Substitutions in an antibody against a bacterial thioesterase domain-containing protein

Our target was a bacterial thioesterase domain-containing protein: MNANEMGKGTLLEVLGIEITEIGHGRVVATMPVDHRTHQPFGLLHGGASVALAETVASLGAYALVDQDTESVAGLEINANHVRPVRSGTVTATGTVLHRGRTTMVWDIRIVDDQQRLVCVSRCTIAIIKKS

We began with this antibody Fv: VH: QVQLVQSGAEVKKPGSSVKVSCKASGGSFSGDMLLISWVRQAPGQGLEWMGGILIVRGIANYAQKFQGRVTITADESTSTAYMELSSLRSEDTAVYYCARERIIIGMDVWGQGTTVTVSS VL: DIQMTQSPSSVSTSVGDRVTITCRASQDIKTRLAWYQQKPGKAPKLLIYDASYLHSGVPSRFSGSGSGTDFTLTISTLQPEDFATYYCQQSYKSPLTFGGGTKVDIK

Folding the sequences together gives this model.
Amino acid sequence: MNANEMGKGTLLEVLGIEITEIGHGRVVATMPVDHRTHQPFGLLHGGASVALAETVASLGAYALVDQDTESVAGLEINANHVRPVRSGTVTATGTVLHRGRTTMVWDIRIVDDQQRLVCVSRCTIAIIKKS
Amino acid sequence: QVQLVQSGAEVKKPGSSVKVSCKASGGSFSGDMLLISWVRQAPGQGLEWMGGILIVRGIANYAQKFQGRVTITADESTSTAYMELSSLRSEDTAVYYCARERIIIGMDVWGQGTTVTVSS
Amino acid sequence: DIQMTQSPSSVSTSVGDRVTITCRASQDIKTRLAWYQQKPGKAPKLLIYDASYLHSGVPSRFSGSGSGTDFTLTISTLQPEDFATYYCQQSYKSPLTFGGGTKVDIK
């Protein structure tokens, strides 16, 4: 079962998020810009971009922890939305910037079909010991 | 550590069904993304993935070859997965394994295997 | 379905030798490739994940490399306990598929 199959029946399916790469400290995902992700004026919803960024950071962080003894949870996310998008597909690339004992910081860049920057995001992930 | 213990060997007649259990123990099951895959190996042959299940959500998927003959289920309260193969044929004679599958990592914990022999 | 082709199908070799096993995917699987070792009568054991990462407890003489369609498992200095059958497996796309195996036997 791969990451996209696990997304069935979740927010990932609702927004059309597809994971295209899961590496060590790097995750890439796509999201359509259409009625699923539009805000009321027909532009990509900034919150949809943040949902994409959080998905990338959370999955990437989960892949880096010892899944037997640790789990992860989003602690904080911020984003700057720097380009409107009306249609097509956006691509998020997440990379780990910092990996400490109890937290990770992820950098997420979202681009449009022409590779133009749409959103810059950082996400802090808590590393939680399982009891 | 997750450990996987499977039910014992079975001898079956063609046309019947077999149900193999796979009990997970050790580690925390609450909140875990425990994925159980089923893989078989015929005598002298390689490994063949049959399907798998995310136990917490009860979501199963199957290899197309087995669609319609295999049913994979789980009982979350006992951390047990089951694989049932119906309409058995002699070529279904194999060792059947369950394995924990982790995203990115793969099948890092395997059960001991269950030998199923289909003979007239 | 993604087909995984291993070669060679078998190799006769001696303790101390360097052994190289290859695995080719029928399409780009990025780095979504694992290697398993299996001894007769035993369950497979994970050696390498995500093409190149050594699973916990696996000796450092094992290494993996590759991306895309071509992957390699290397045993740098074969030990007596390494005589076994080795399988690659892709996890990029369902159904998960294994290579046909490479049997490493004593010469």

HC and LC mark the antibody's heavy and light chains, unmarked residues are the target's, and numbering is sequential along each chain. No affinity was measured: every structure and outcome here is a prediction.

The site joined the target's N-terminus and nearby helix, a strand leading to H24, and a helix and loop around A63 and D68. At the start, HC M33, L35, L54 and I103 gathered around M6, while HC I104 lay against I22 and A63. HC R100 and R102 formed salt bridges with D68. Each mutant was built on, and compared with, the best design so far, which I'll call the template.

The first mutant combined HC R57W, N61K and R100Y, and was far inferior by the score. HC R57 had hydrogen-bonded to the backbone of M6 and K8, HC N61 to E5, and HC R100 had paired with D68. The mutant could not be placed reliably, so we cannot say which change mattered.

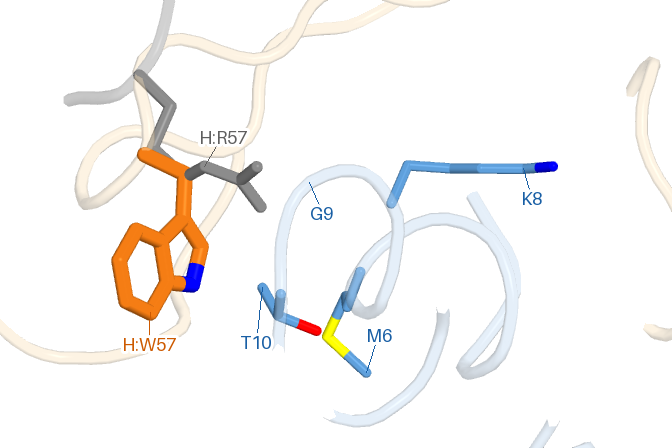
HC R57W near M6, K8, G9 and T10, with the old side chain gray, the new one orange and target residues blue. Here and below, any dashes link polar atoms that lie close in one sampled model; the discussion ignores those that don't recur across predictions.

HC R57K with LC M32 in place of arginine, LC R32M, was expected to help, and became the template. The lysine gave up the backbone hydrogen bonds and only brushed that region, while the methionine skimmed T20 through I22. LC D50 gained packing on G23, but HC L54 left M1 and LC S94 lost its bond to E5. These contacts offer no clear explanation for the gain.

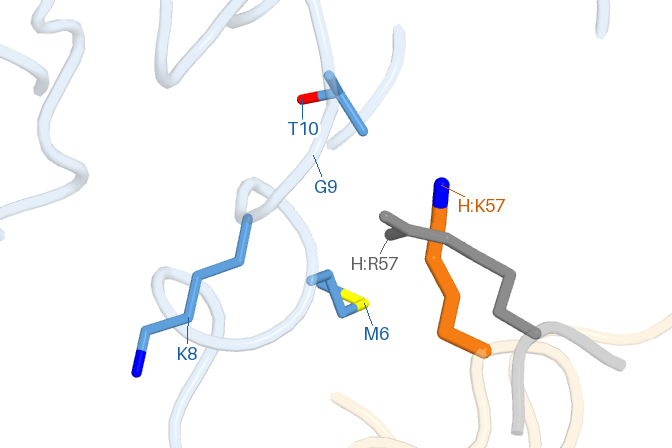
HC R57K beside M6, K8, G9 and T10.

Next came HC I103F and I104G, together expected to hurt badly. In the third heavy-chain loop, HC I103 had sat among M6, I22, L59 and Y62, and HC I104 against G23, H24 and A63. Enlarging one side chain while removing its neighbor may have upset that fit, but no dependable structure emerged.

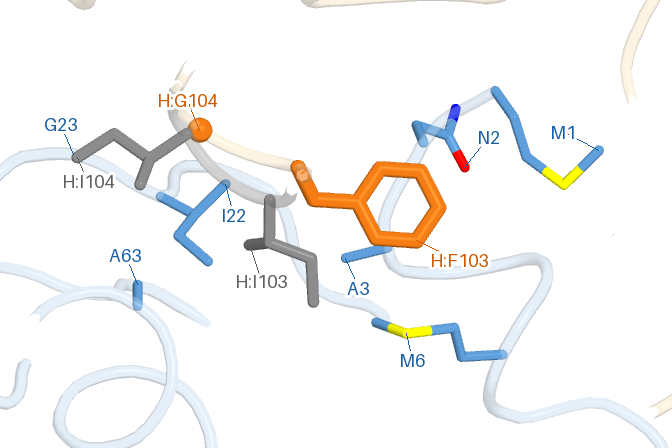
HC I103F and I104G laid onto the template's pose, near M6, I22, G23 and A63.

With HC M33F and I103M, the score was essentially unchanged, and the template stayed. HC F33 still met M6 and Y62, while HC M103 kept M6, I22 and L59 and traded Y62 for A3. This greasy patch apparently tolerated some exchange of hydrophobic side chains.

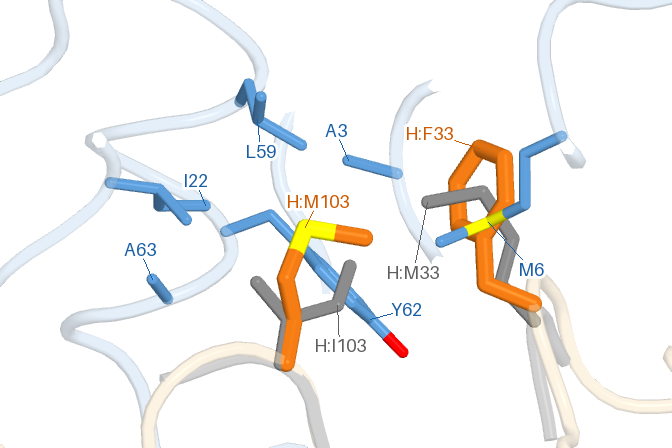
HC I103M and M33F among A3, M6, I22, L59 and Y62.

HC D32Y, R100H and R102Y proved far inferior by the score. Aromatic rings replaced the charged groups that had linked HC D32 to K130 and both arginines to D68. Lost charge pairing is a plausible cause, although the mutant's position was too uncertain to check.

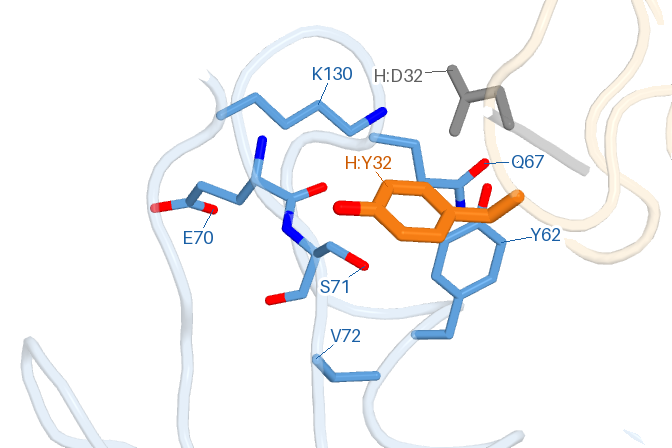
HC D32Y laid onto the template's pose, near Y62, Q67 and K130.

Pairing HC M33I with I103F was expected to hurt. The phenylalanine kept the old partners and added A3, A63 and a backbone hydrogen bond to Q67, and the light chain gained bonds to N2 and E5. But HC I33 lost hold of M6 and Y62, and HC I104 left H24. Perhaps that lost packing outweighed the additions.

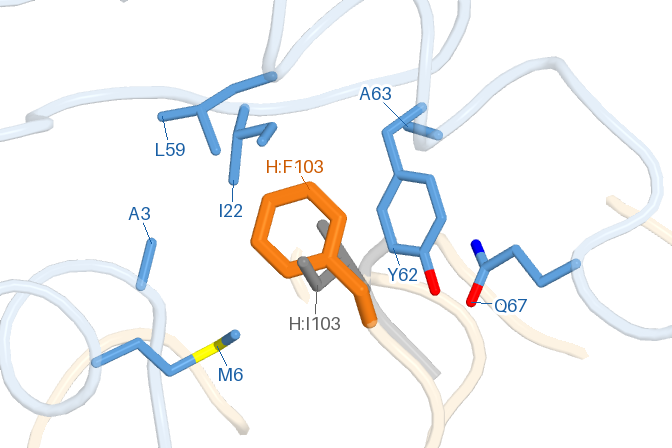
HC I103F among M6, I22, L59, Y62 and Q67.

LC K30N and S91N gave a mutant far inferior by the score. LC N30 still rested on E21 and added a hydrogen bond to it, while LC N91 lost only the serine's glancing touch on N2. The contacts do not account for so large a drop.

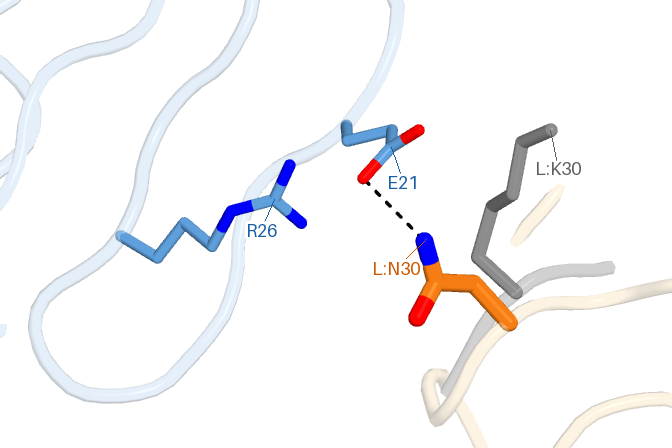
LC K30N beside E21 and R26.

HC R102S with LC Y53M was expected to hurt greatly. Serine could not replace the arginine's salt bridge to D68 and had less reach toward Q67, and methionine removed the ring that had lain on H24. Either could have mattered; the modelled complex was unreliable.

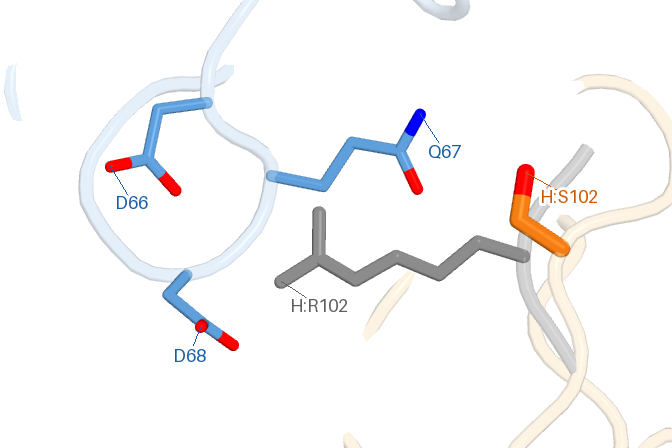
HC R102S laid onto the template's pose, near D66, Q67 and D68.

LC Y53D and Y92L came out far inferior by the score, with no trustworthy placement. LC Y92 had only grazed N2 and T20, whereas LC Y53 had packed against H24. A short carboxylate may be a poor substitute for that broad ring, though the two substitutions were not separated.

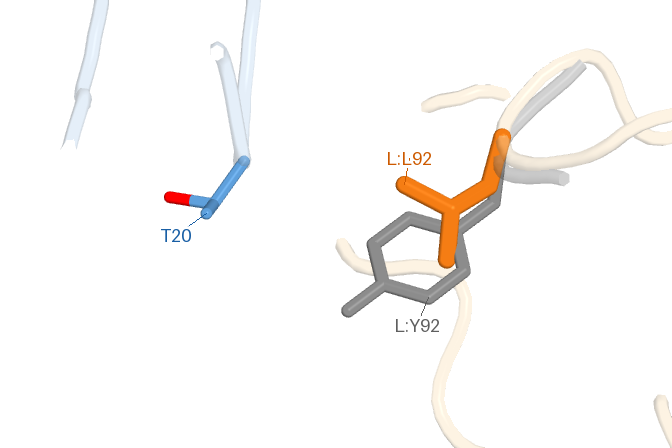
LC Y92L laid onto the template's pose, near T20.

HC E101D and R102E were expected to hurt severely. HC E101 had packed against M1 and hydrogen-bonded to its backbone, which a shorter aspartate might not reach. HC R102E put a negative charge where a positive one had faced D68. Repulsion seems plausible, but no firm structure supported it.

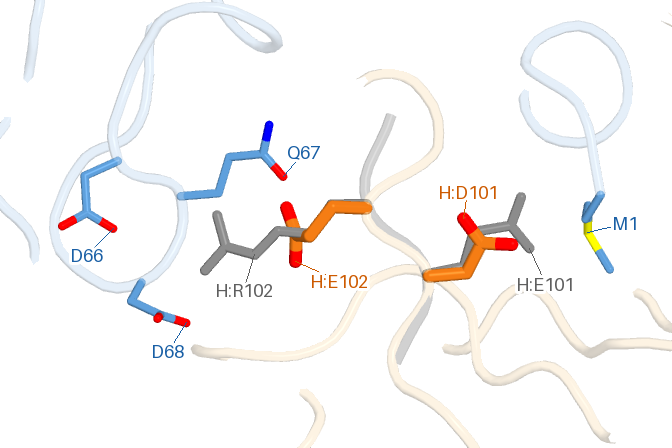
HC R102E and E101D laid onto the template's pose, near M1, Q67 and D68.

By the score, LC M32I with D50Y was far inferior. The tyrosine stayed on G23 but lacked the aspartate's hydrogen bond to the H24 backbone. The isoleucine made no lasting contact, and LC K30 came off E21, suggesting a looser fit along this strand.

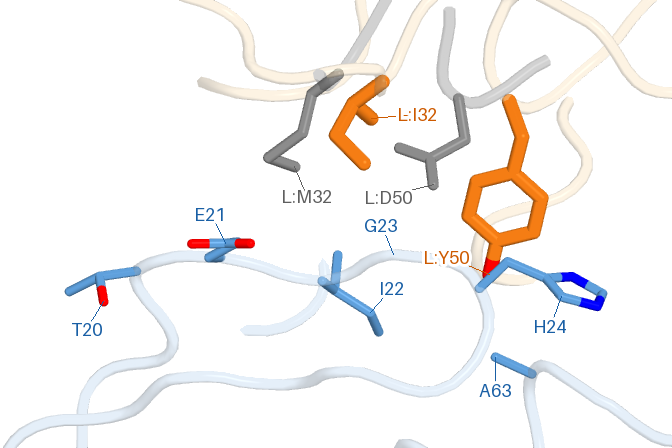
LC D50Y and M32I along T20 through H24.

Combining HC K57Y, HC I103W and LC Y53T was expected to hurt a great deal. The lysine had made only light contact, but tryptophan may have crowded the patch around M6 and I22, and threonine offered H24 no ring. Without a reliable pose, these remain guesses.

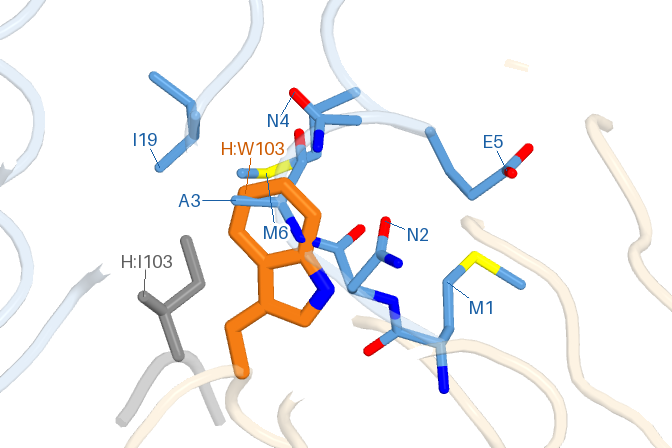
HC I103W laid onto the template's pose, near M1 through M6 and I19.

LC D50E and L96M were inferior by the score. The methionine settled more fully on M1, but the glutamate lost both G23 and the H24 backbone bond, merely brushing I22, and HC I104 left H24. Since the charge was preserved, side-chain length may have mattered at LC 50.

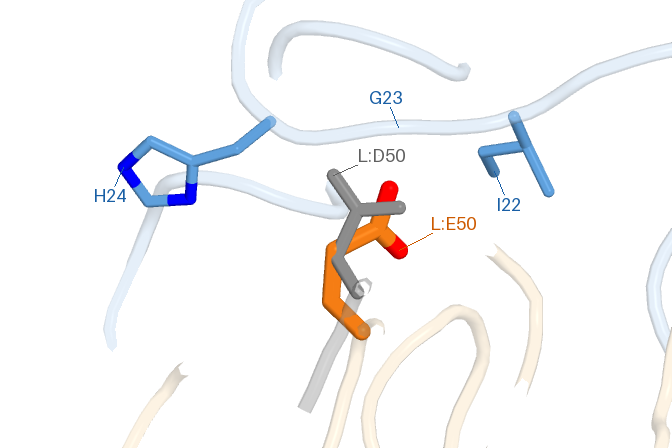
LC D50E beside I22, G23 and H24.

HC I104N with LC M32V was expected to hurt substantially. A polar amide replaced the hydrocarbon lying against G23, H24 and A63, and a short branched side chain replaced the methionine skimming the strand. Burying an unpaired amide could be costly, but the new contacts could not be established.

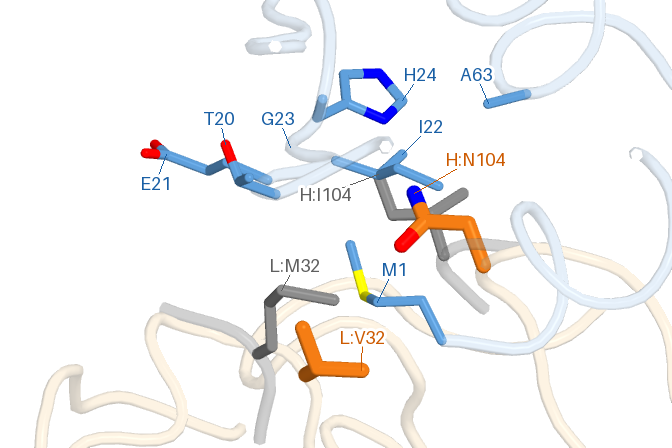
HC I104N and LC M32V near T20 through H24 and A63.

HC D32P and I59L were superior by the score, and both entered the template. Proline exchanged the K130 salt bridge for packing on Y62, while leucine only grazed E5 and K8, where isoleucine had packed on K8. HC M33 took over contact with the target's L59 from HC I103, which gained A3, and HC N61 stopped packing on E5. Proline may have reshaped the first heavy-chain loop to suit the helix, though the credit belongs to the pair.

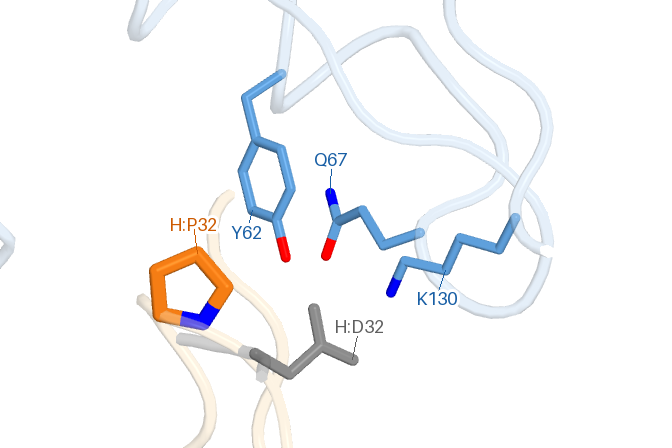
HC D32P near Y62, Q67 and K130.

HC L35V, E101Q and I104G were together expected to help, and all were carried forward. In the preceding template, neither HC L35 nor HC E101 had held a steady contact. Now valine packed on M1 and glutamine hydrogen-bonded to its backbone, while HC L59 gained E5. Glycine surrendered the isoleucine's packing on I22 through H24 and A63, and HC R102 lost Q67 and its D68 salt bridge. A better fit at M1 may have compensated. Notice that HC I104G had fared very differently alongside HC I103F, so its own effect remains unknown.

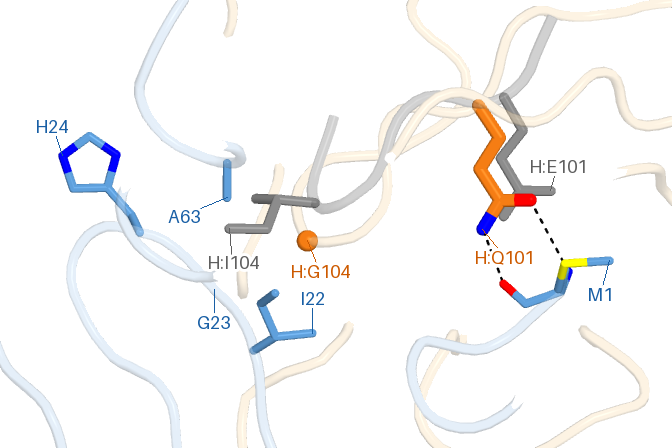
HC I104G and E101Q near M1, I22, G23, H24 and A63.

HC G27W, HC R100N and LC Y49R were far inferior by the score. Neither new heavy-chain residue held a contact, so HC R100's salt bridge to D68 was gone. LC R49 only skimmed I22 through H24, where the framework tyrosine had packed on and hydrogen-bonded to H24. HC R102 regained D68 and HC N61 bonded to E5, apparently without making up the difference.

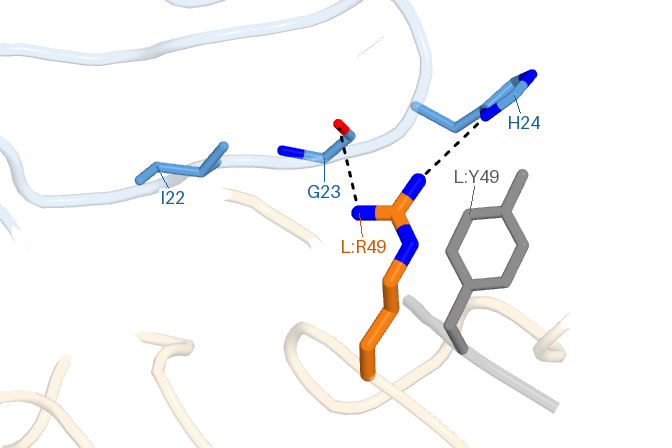
LC Y49R beside I22, G23 and H24.

The best design, far superior to the start by the score, carried HC D32P, L35V, R57K, I59L, E101Q and I104G, with LC R32M: VH: QVQLVQSGAEVKKPGSSVKVSCKASGGSFSGPMLVISWVRQAPGQGLEWMGGILIVKGLANYAQKFQGRVTITADESTSTAYMELSSLRSEDTAVYYCARQRIGIGMDVWGQGTTVTVSS VL: DIQMTQSPSSVSTSVGDRVTITCRASQDIKTMLAWYQQKPGKAPKLLIYDASYLHSGVPSRFSGSGSGTDFTLTISTLQPEDFATYYCQQSYKSPLTFGGGTKVDIK

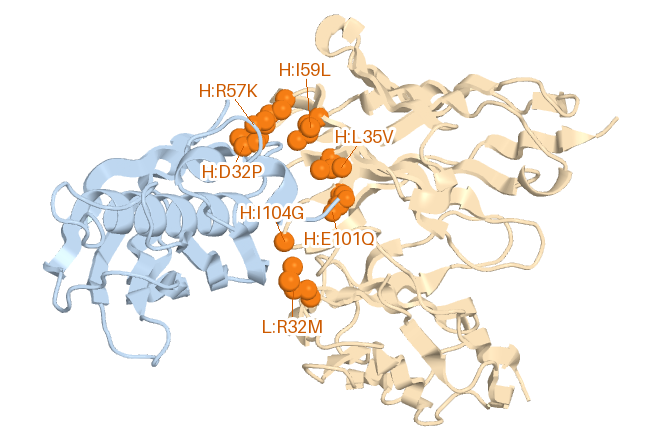
The whole final complex, with the target pale blue, the binder pale orange and side chains that differ from the start as orange spheres.

So what did this target want? The predictions favored a hydrophobic center: proline at HC 32 against Y62, methionine at HC 33 spanning M6, L59, Y62 and A63, and isoleucine at HC 103 against A3, M6 and I22. Phenylalanine at HC 33 with methionine at HC 103 did about as well. At M1, they favored packing from HC V35, W49 and L54, with HC Q101 bonding to the backbone.

Around that center, they favored arginine at HC 100 for D68, arginine at HC 102, which ended up bonded to the V65 backbone, and aspartate at LC 50 with tyrosines at LC 49 and 53 around H24. The K130 salt bridge and a side chain at HC 104 were dispensable in the combinations kept. The predictions argued against aromatic residues at HC 103, replacing either arginine, or disturbing the light-chain residues around H24, although each warning comes from mutants with several substitutions.